The target was the transcriptional antiterminator Rof from Campylobacterales.

Target sequence: MDKKYTPVPCAFYDEFEVAAVKGQICEIVYLENDVEKIIKSKIINLQTKDKEEFVILENNQKIRLDFIQLFNGESPKNKKYC

Starting nanobody, numbered sequentially along the chain: AVQLQASGGGFVQPGGSLRLSCAASGFTFSDFSFGWFRQAPGKEREFVSAILWIGYNTYYADSVKGRFTISRDNSKNTVYLQMNSLRAEDTATYYCAAWERVTGGDTRLYLYWGQGTQVTVSS

Modelled complex:
């Protein structure tokens, strides 16, 4: 069954927004079907759909933010909520 | 319509300082994030600095970190870039840009651009 979306800390969200604006190639560690995966890509957009938040990568892959374990080596667990 | 007017460029000696201003109109200033970008002749436009819509989150390119300070004055609808310890490599046309935080529906990265202002750092 689908995992219910848990909003990420706003400081974590802001990192994705700025990375997209900078045109930065990012390293993203994320879970897909409970398997940890790593991708390097620019973020071309951010999307909210059905109250879930996603990054959109260069290959149009979407990753829901709460599946992201590390972003450029930083964990969401160390980020503050606003 | 979103309108951005950058100003404050000029000629300065290495080690000098300049402050750029970006006056914004045509939108609710507090709903927008702002950034400064620059482009030197023959080079691609590059990110310099950003200040996010909540007013305290700032970001800098590594090449300017510790020398440049971005700020915003919501009462004047103006964003500033204080540039200290200027180097010849900082010579470029500087552009301010703005993008909207979108609540509900899709969030999009669409940057509105102002006219450039020239900064020239030379002996």
């Amino acid at each position: 069954m689908d995992k219910k979306y848990t909003p990420v800390p706003c400081a974590f969200y802001d990192e994705f927004e700025v990375a997209a604006v900078k045109g930065q190639i990012c390293e993203i560690v994320y879970l897909e079907n409970d398997v940890e995966k790593i991708i390097k890509s620019k973020i071309i957009n951010l999307q909210t759909k059905d109250k879930e938040e996603f990054v959109i990568l260069e290959n149009n892959q979407k990753i829901r933010l709460d599946f992201i374990q590390l972003f450029n080596g930083e964990s969401p667990k160390n980020k503050k909520y606003c | 319509a979103v309108q951005l007017q950058a100003s404050g460029g000029g000629f300065v000696q290495p080690g000098g300082s300049l402050r750029l201003s970006c006056a914004a109109s045509g939108f609710t200033f507090s709903d927008f994030s702002f950034g400064w970008f620059r482009q030197a002749p023959g080079k691609e436009r590059e990110f310099v600095s950003a200040i996010l819509w909540i007013g305290y989150n700032t970001y800098y390119a590594d090449s300017v970190k510790g020398r440049f300070t971005i700020s915003r004055d919501n009462s004047k609808n103006t964003v500033y870039l204080q540039m200290n310890s200027l180097r010849a490599e900082d010579t470029a046309t500087y552009y301010c840009a703005a993008w909207e935080r979108v609540t509900g529906g899709d969030t999009r990265l669409y940057l509105y651009w102002g006219q450039g202002t020239q900064v020239t750092v030379s002996s």

All structures and binding effects described here were computed, not measured.

The first variant carried L109I in CDR3, where the leucine had rested against target L46 and made a backbone hydrogen bond to target N45. With this edit, predicted affinity held steady. The isoleucine lay against target E17 and L46 without that bond, while binder R108 met target N45, so the gains and the loss may have balanced. The starting design remained the running best.

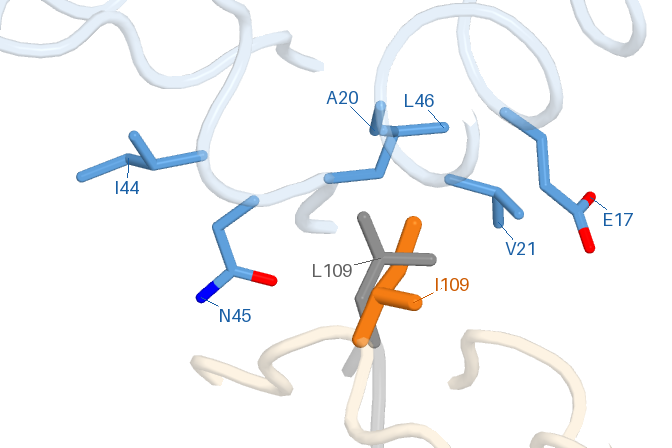
L109I is shown near target E17, N45 and L46, with the old side chain in gray, the new one in orange and target residues in blue. Here and below, any dashes link polar atoms that lie close in one sampled model; the description keeps to bonds found in a majority of the models.

In Y59V+T107S+L109Y, the same leucine changed along with a tyrosine lying on target V18 and a threonine that only grazed the target strand from N45 to T48. Relative to the running best, these edits made the predicted interaction weaker. V59 still met target V18, S107 and Y109 paired their backbones with target T48 and L46, and Y109 touched target V21 and N45. These contacts did not explain the loss, and no single edit could be blamed.

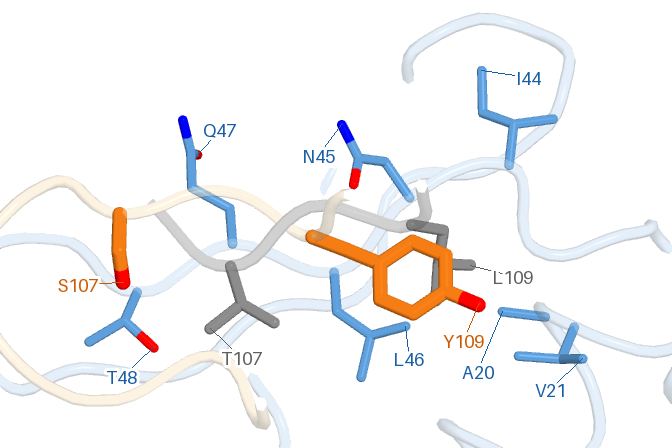
L109Y and T107S are shown with target V21 and residues I44 to T48.

L52D+W99V replaced a CDR2 leucine that touched target D14 and a CDR3 tryptophan that hydrogen-bonded to target E17 and leaned on target V21. Modeling suggested that the binder lost a great deal of affinity. No reliable bound arrangement emerged, so there were no new contacts to read. Plausibly, the aspartate was repelled by the acidic target helix, while valine supplied neither the broad surface of an indole nor its hydrogen bond donor.

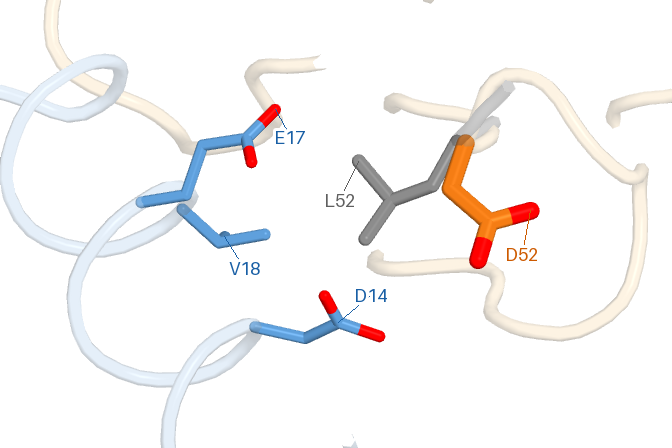
L52D is shown laid onto the earlier design's pose, beside target D14, E17 and V18.

W99N+G105N again removed the tryptophan from target E17 and V21, and also replaced a glycine that brushed target T48. The binder bearing these edits was predicted to stick far worse than the running best. It too could not be placed with confidence. The loss of W99 was common to both large drops, which suggested an anchoring role, although neither variant isolated it.

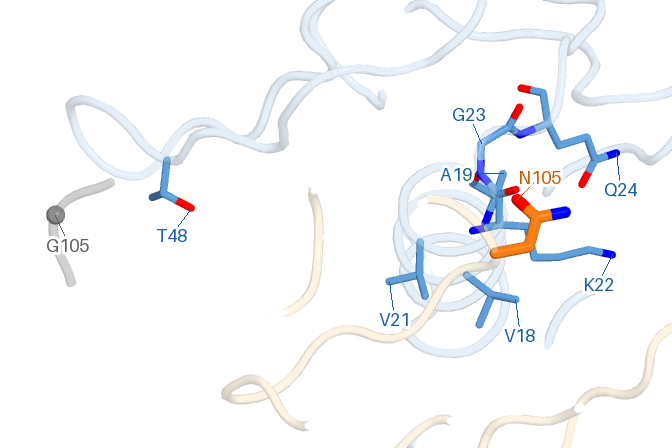
G105N is shown laid onto the earlier design's pose, with target V18, V21, K22 and T48.

Y59F removed the hydroxyl from the CDR2 ring that lay on target V18. So modified, the binder kept about the same computed affinity. Phenylalanine covered the same valine, suggesting that the hydroxyl added little in this setting. The edit was not carried forward.

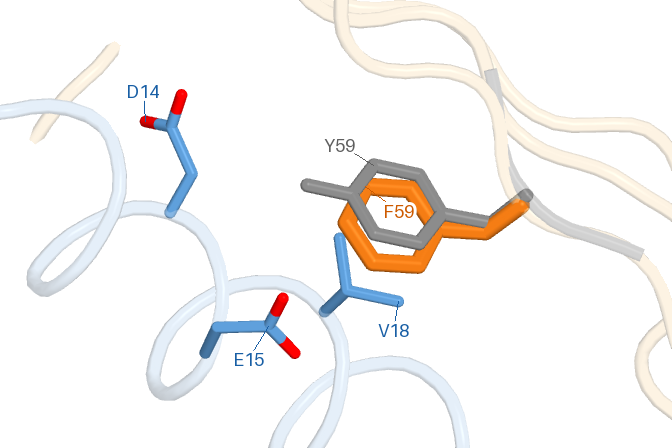
Y59F is shown beside target D14, E15 and V18.

L52V+W99Y+R108H altered the leucine on target D14, the tryptophan on target E17 and V21, and an arginine that scarcely reached target N45 and L46. Compared with the running best, the modeled interaction became weaker. Y99 touched both of the tryptophan's partners but lacked its hydrogen bond, V52 hardly reached the helix, and binder N57 lost its bond to target D14. Looser contact with the helix probably outweighed the additions elsewhere, which included H108 against target N45.

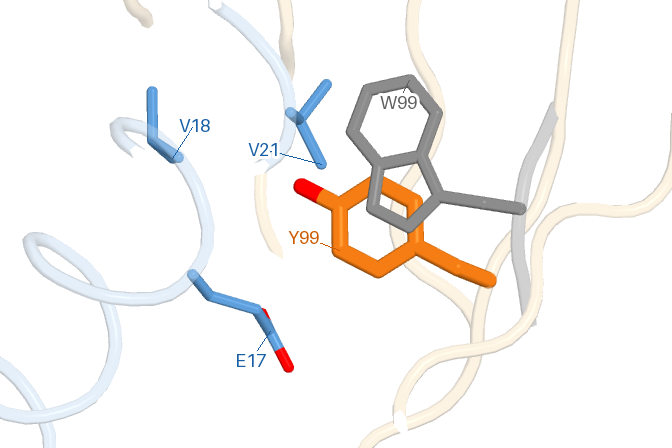
W99Y is shown beside target E17, V18 and V21.

T103R changed a CDR3 threonine that had no lasting contact with the target. Upon this edit, modeling suggested, the binder gained affinity. The arginine formed a salt bridge with target E53, lay against target Y13 and hydrogen-bonded to the backbone of target V8. Binder D106 also met target K49 and the backbone of target D50, though close to the latter's negative charge. A long, positive side chain apparently reached a site that threonine could not, and this variant became the running best.

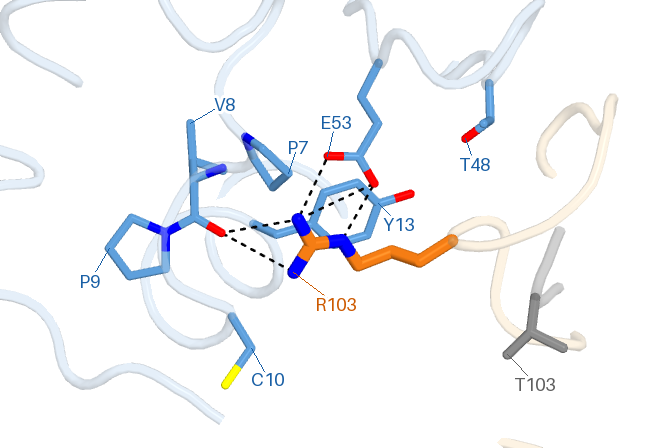
T103R is shown with the old binder laid onto the new pose, near target V8, Y13 and E53.

On that background came V102T+D106L+R108W. The valine had touched target L46 and Q47 with a backbone hydrogen bond to target T48, the aspartate had engaged target K49 and D50, and the arginine had lain on target Q47. This binder was expected to stick about as well as the running best. T102 hydrogen-bonded to target Y13 and E17, but L106 and W108 made little or no contact, and binder T107 and L109 lost their backbone pairing with the target strand. Bonds to the helix seemed to have been traded for those to the strand, and the edits were set aside.

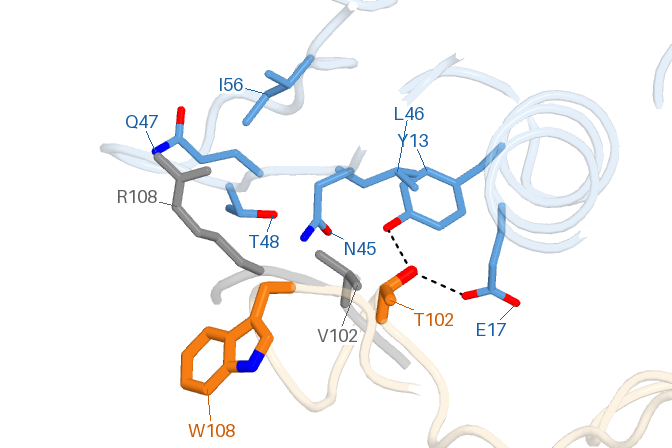
V102T and R108W are shown with target Y13, E17 and residues N45 to T48.

I54R+T107G replaced a CDR2 isoleucine without a regular partner and a threonine whose backbone paired with that of target T48. Through these edits, predicted affinity rose. R54 formed a salt bridge with target D14 and touched target C10 and C82, while G107 kept the backbone pairing. Binder V102 lost its hold on the strand, however, and binder R108 approached the like charge of target K62. The new charge pair was a plausible source of the gain, but added flexibility from glycine could not be excluded. Both edits joined T103R in the running best.

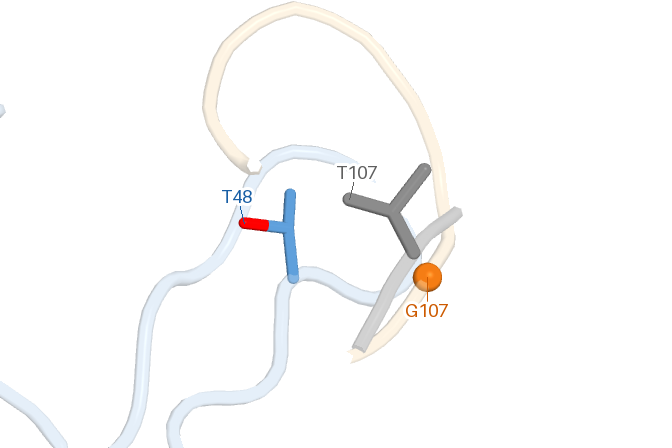
T107G is shown beside target T48.

G105T added a side chain where glycine had only skimmed target T48. Relative to the running best, it made the predicted interaction neither stronger nor weaker. Threonine also just skimmed that residue, although binder V102 regained contact with target Q47 and T48. Position 105 seemed to offer room but little to grip, and the edit was not kept.

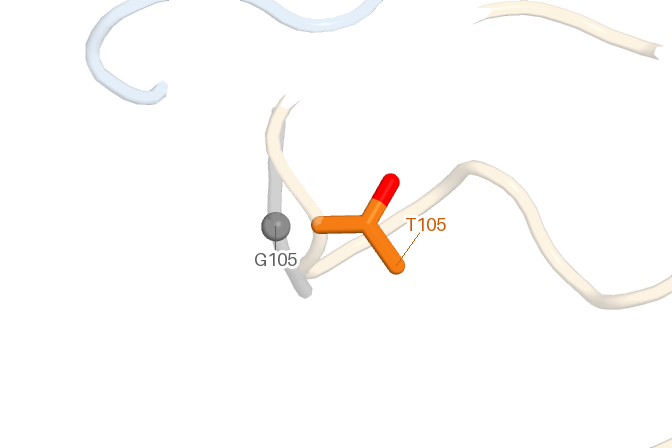
G105T is shown with no target residue close enough to be drawn.

In V102P+G105V+R108E, the original valine and glycine had made only glancing contacts, both near target T48, while the arginine had lain on target Q47 and I56, close to target K62. Modeling suggested that the binder retained its affinity. P102 touched target L46 and made a backbone hydrogen bond to target T48, and E108 hydrogen-bonded to target N45 and Q47. Meanwhile binder R101 took over the salt bridge to target D14 from R54. The contacts did not reveal why the extra bonds brought no gain, and the running best stood.

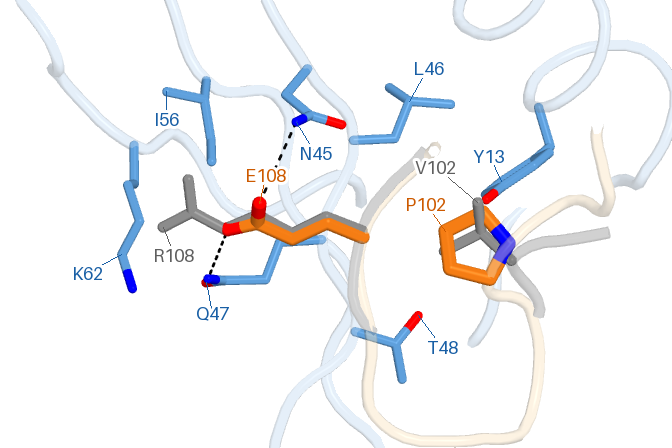
R108E and V102P are shown with target residues N45 to T48, I56 and K62.

V102P+G105V changed the same two lightly engaged residues near target T48 while leaving binder R108 in place. The binder bearing this pair was predicted to stick as well as the running best, which again stood. The proline contacts and the exchange of arginines at target D14 both recurred. Neither therefore required R108E, and reversing that charge appeared to matter little on this background.

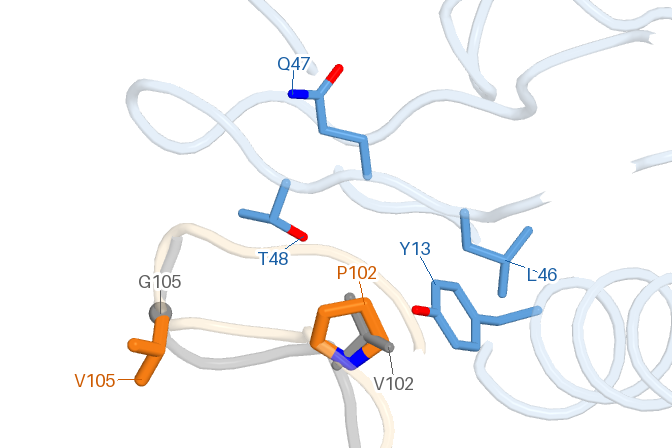
V102P and G105V are shown with target Y13, L46, Q47 and T48.

R101S+G105V+R108E replaced an arginine that had no stable partner in the running best, along with the glycine near target T48 and the arginine on target Q47 and I56. With the binder modified in this way, computed affinity rose. S101 hydrogen-bonded to target E17 and E108 to target Q47, while V105 stayed peripheral. Binder V102 returned to target L46 and T48, and R103 added a backbone hydrogen bond to target Y13. Since the other two edits had brought no gain alongside V102P, the small hydroxyl donor at 101 was a likely contributor, though it was never tested alone. All three edits entered the running best.

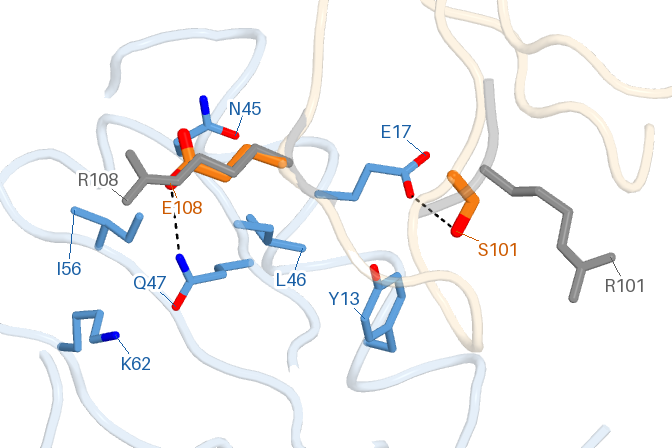
R108E and R101S are shown with target Y13, E17, Q47, I56 and K62.

G104R+G107Y+L109I changed a glycine at the fringe of target T48 and E53, the glycine paired with the backbone of target T48, and the leucine that touched target E17 and bonded through its backbone to target N45 and L46. Against the running best, the predicted interaction was weaker. R104 found no firm partner and Y107 merely kept the existing pairing. I109 touched target V21 but lost the backbone pairing with target L46, while binder V102 left the strand and binder F47 left target V21. Because L109I alone had been tolerated earlier, bulk in place of the glycines may have distorted the loop.

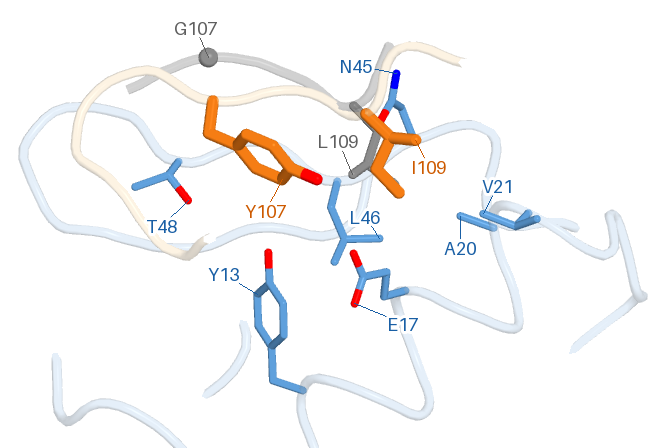
L109I and G107Y are shown with target E17, V21, N45, L46 and T48.

N57K+E108T+L111M altered an asparagine that now only grazed target D14, the glutamate on target Q47 and I56, and a leucine just within reach of target V21. According to the modeling, affinity was retained. K57 formed a salt bridge with target E15 and M111 settled on target V21, but T108 touched target Q47 without a hydrogen bond, and binder L109 lost its pairing with target L46. Gains on the helix may have offset losses on the strand, and the edits were not adopted.

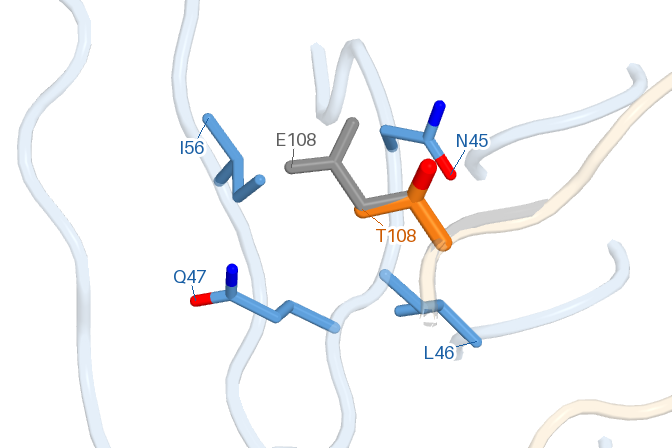
E108T is shown beside target N45, L46, Q47 and I56.

S33N+R103H+G104E replaced a CDR1 serine that brushed target E17, the arginine engaging target V8, Y13 and E53, and its lightly contacting glycine neighbor. The resulting binder was expected to stick about as well as the running best, which was kept. H103 lacked the salt bridge but hydrogen-bonded to target E53 and lay against target C10 and Y13. N33 bonded to target E17, and E104 touched target P7 with a backbone hydrogen bond to target E53. Together these contacts may have compensated for the arginine.

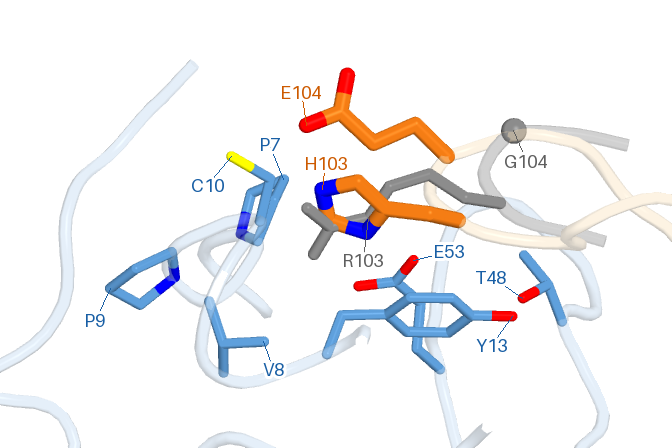
R103H and G104E are shown with target P7, V8, C10, Y13 and E53.

The best design overall carried I54R+R101S+T103R+G105V+T107G+R108E. It was predicted to bind far better than the starting nanobody, and its interface was modeled with confidence.

Final sequence: AVQLQASGGGFVQPGGSLRLSCAASGFTFSDFSFGWFRQAPGKEREFVSAILWRGYNTYYADSVKGRFTISRDNSKNTVYLQMNSLRAEDTATYYCAAWESVRGVDGELYLYWGQGTQVTVSS

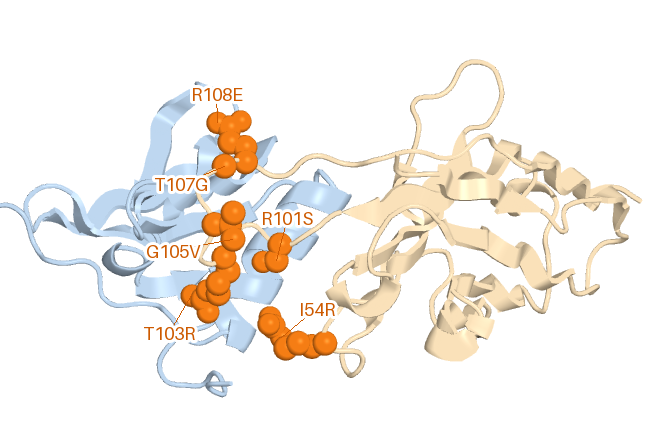
The whole final complex is shown with the target in pale blue, the binder in pale orange and the side chains that differ from the start as orange spheres.

The predictions favored a binder that covered the nonpolar patch of the target helix and complemented the acids around it. Binder F37, F47, L52, Y59 and W99 supplied aromatic or aliphatic surface over target V18 and V21, with phenylalanine also tolerated at 59. Hydrogen bond donors at binder W99 and S101 served target E17, and a positive side chain at 54 met target D14. The only gain traced to a single edit came from arginine at 103, which reached target V8, Y13 and E53, although histidine sufficed there when accompanied by other edits.

Along the target strand from N45 to T48, the favored recognition relied largely on the backbone of binder V102, G107 and L109, while positions 105 and 108 accepted varied side chains. The predictions disfavored combinations that replaced W99, shortened or charged L52, put valine at 59 with tyrosine at 109, or filled both 104 and 107 with bulky residues. Added contacts on the helix brought no predicted benefit when backbone pairing with the strand was given up in exchange.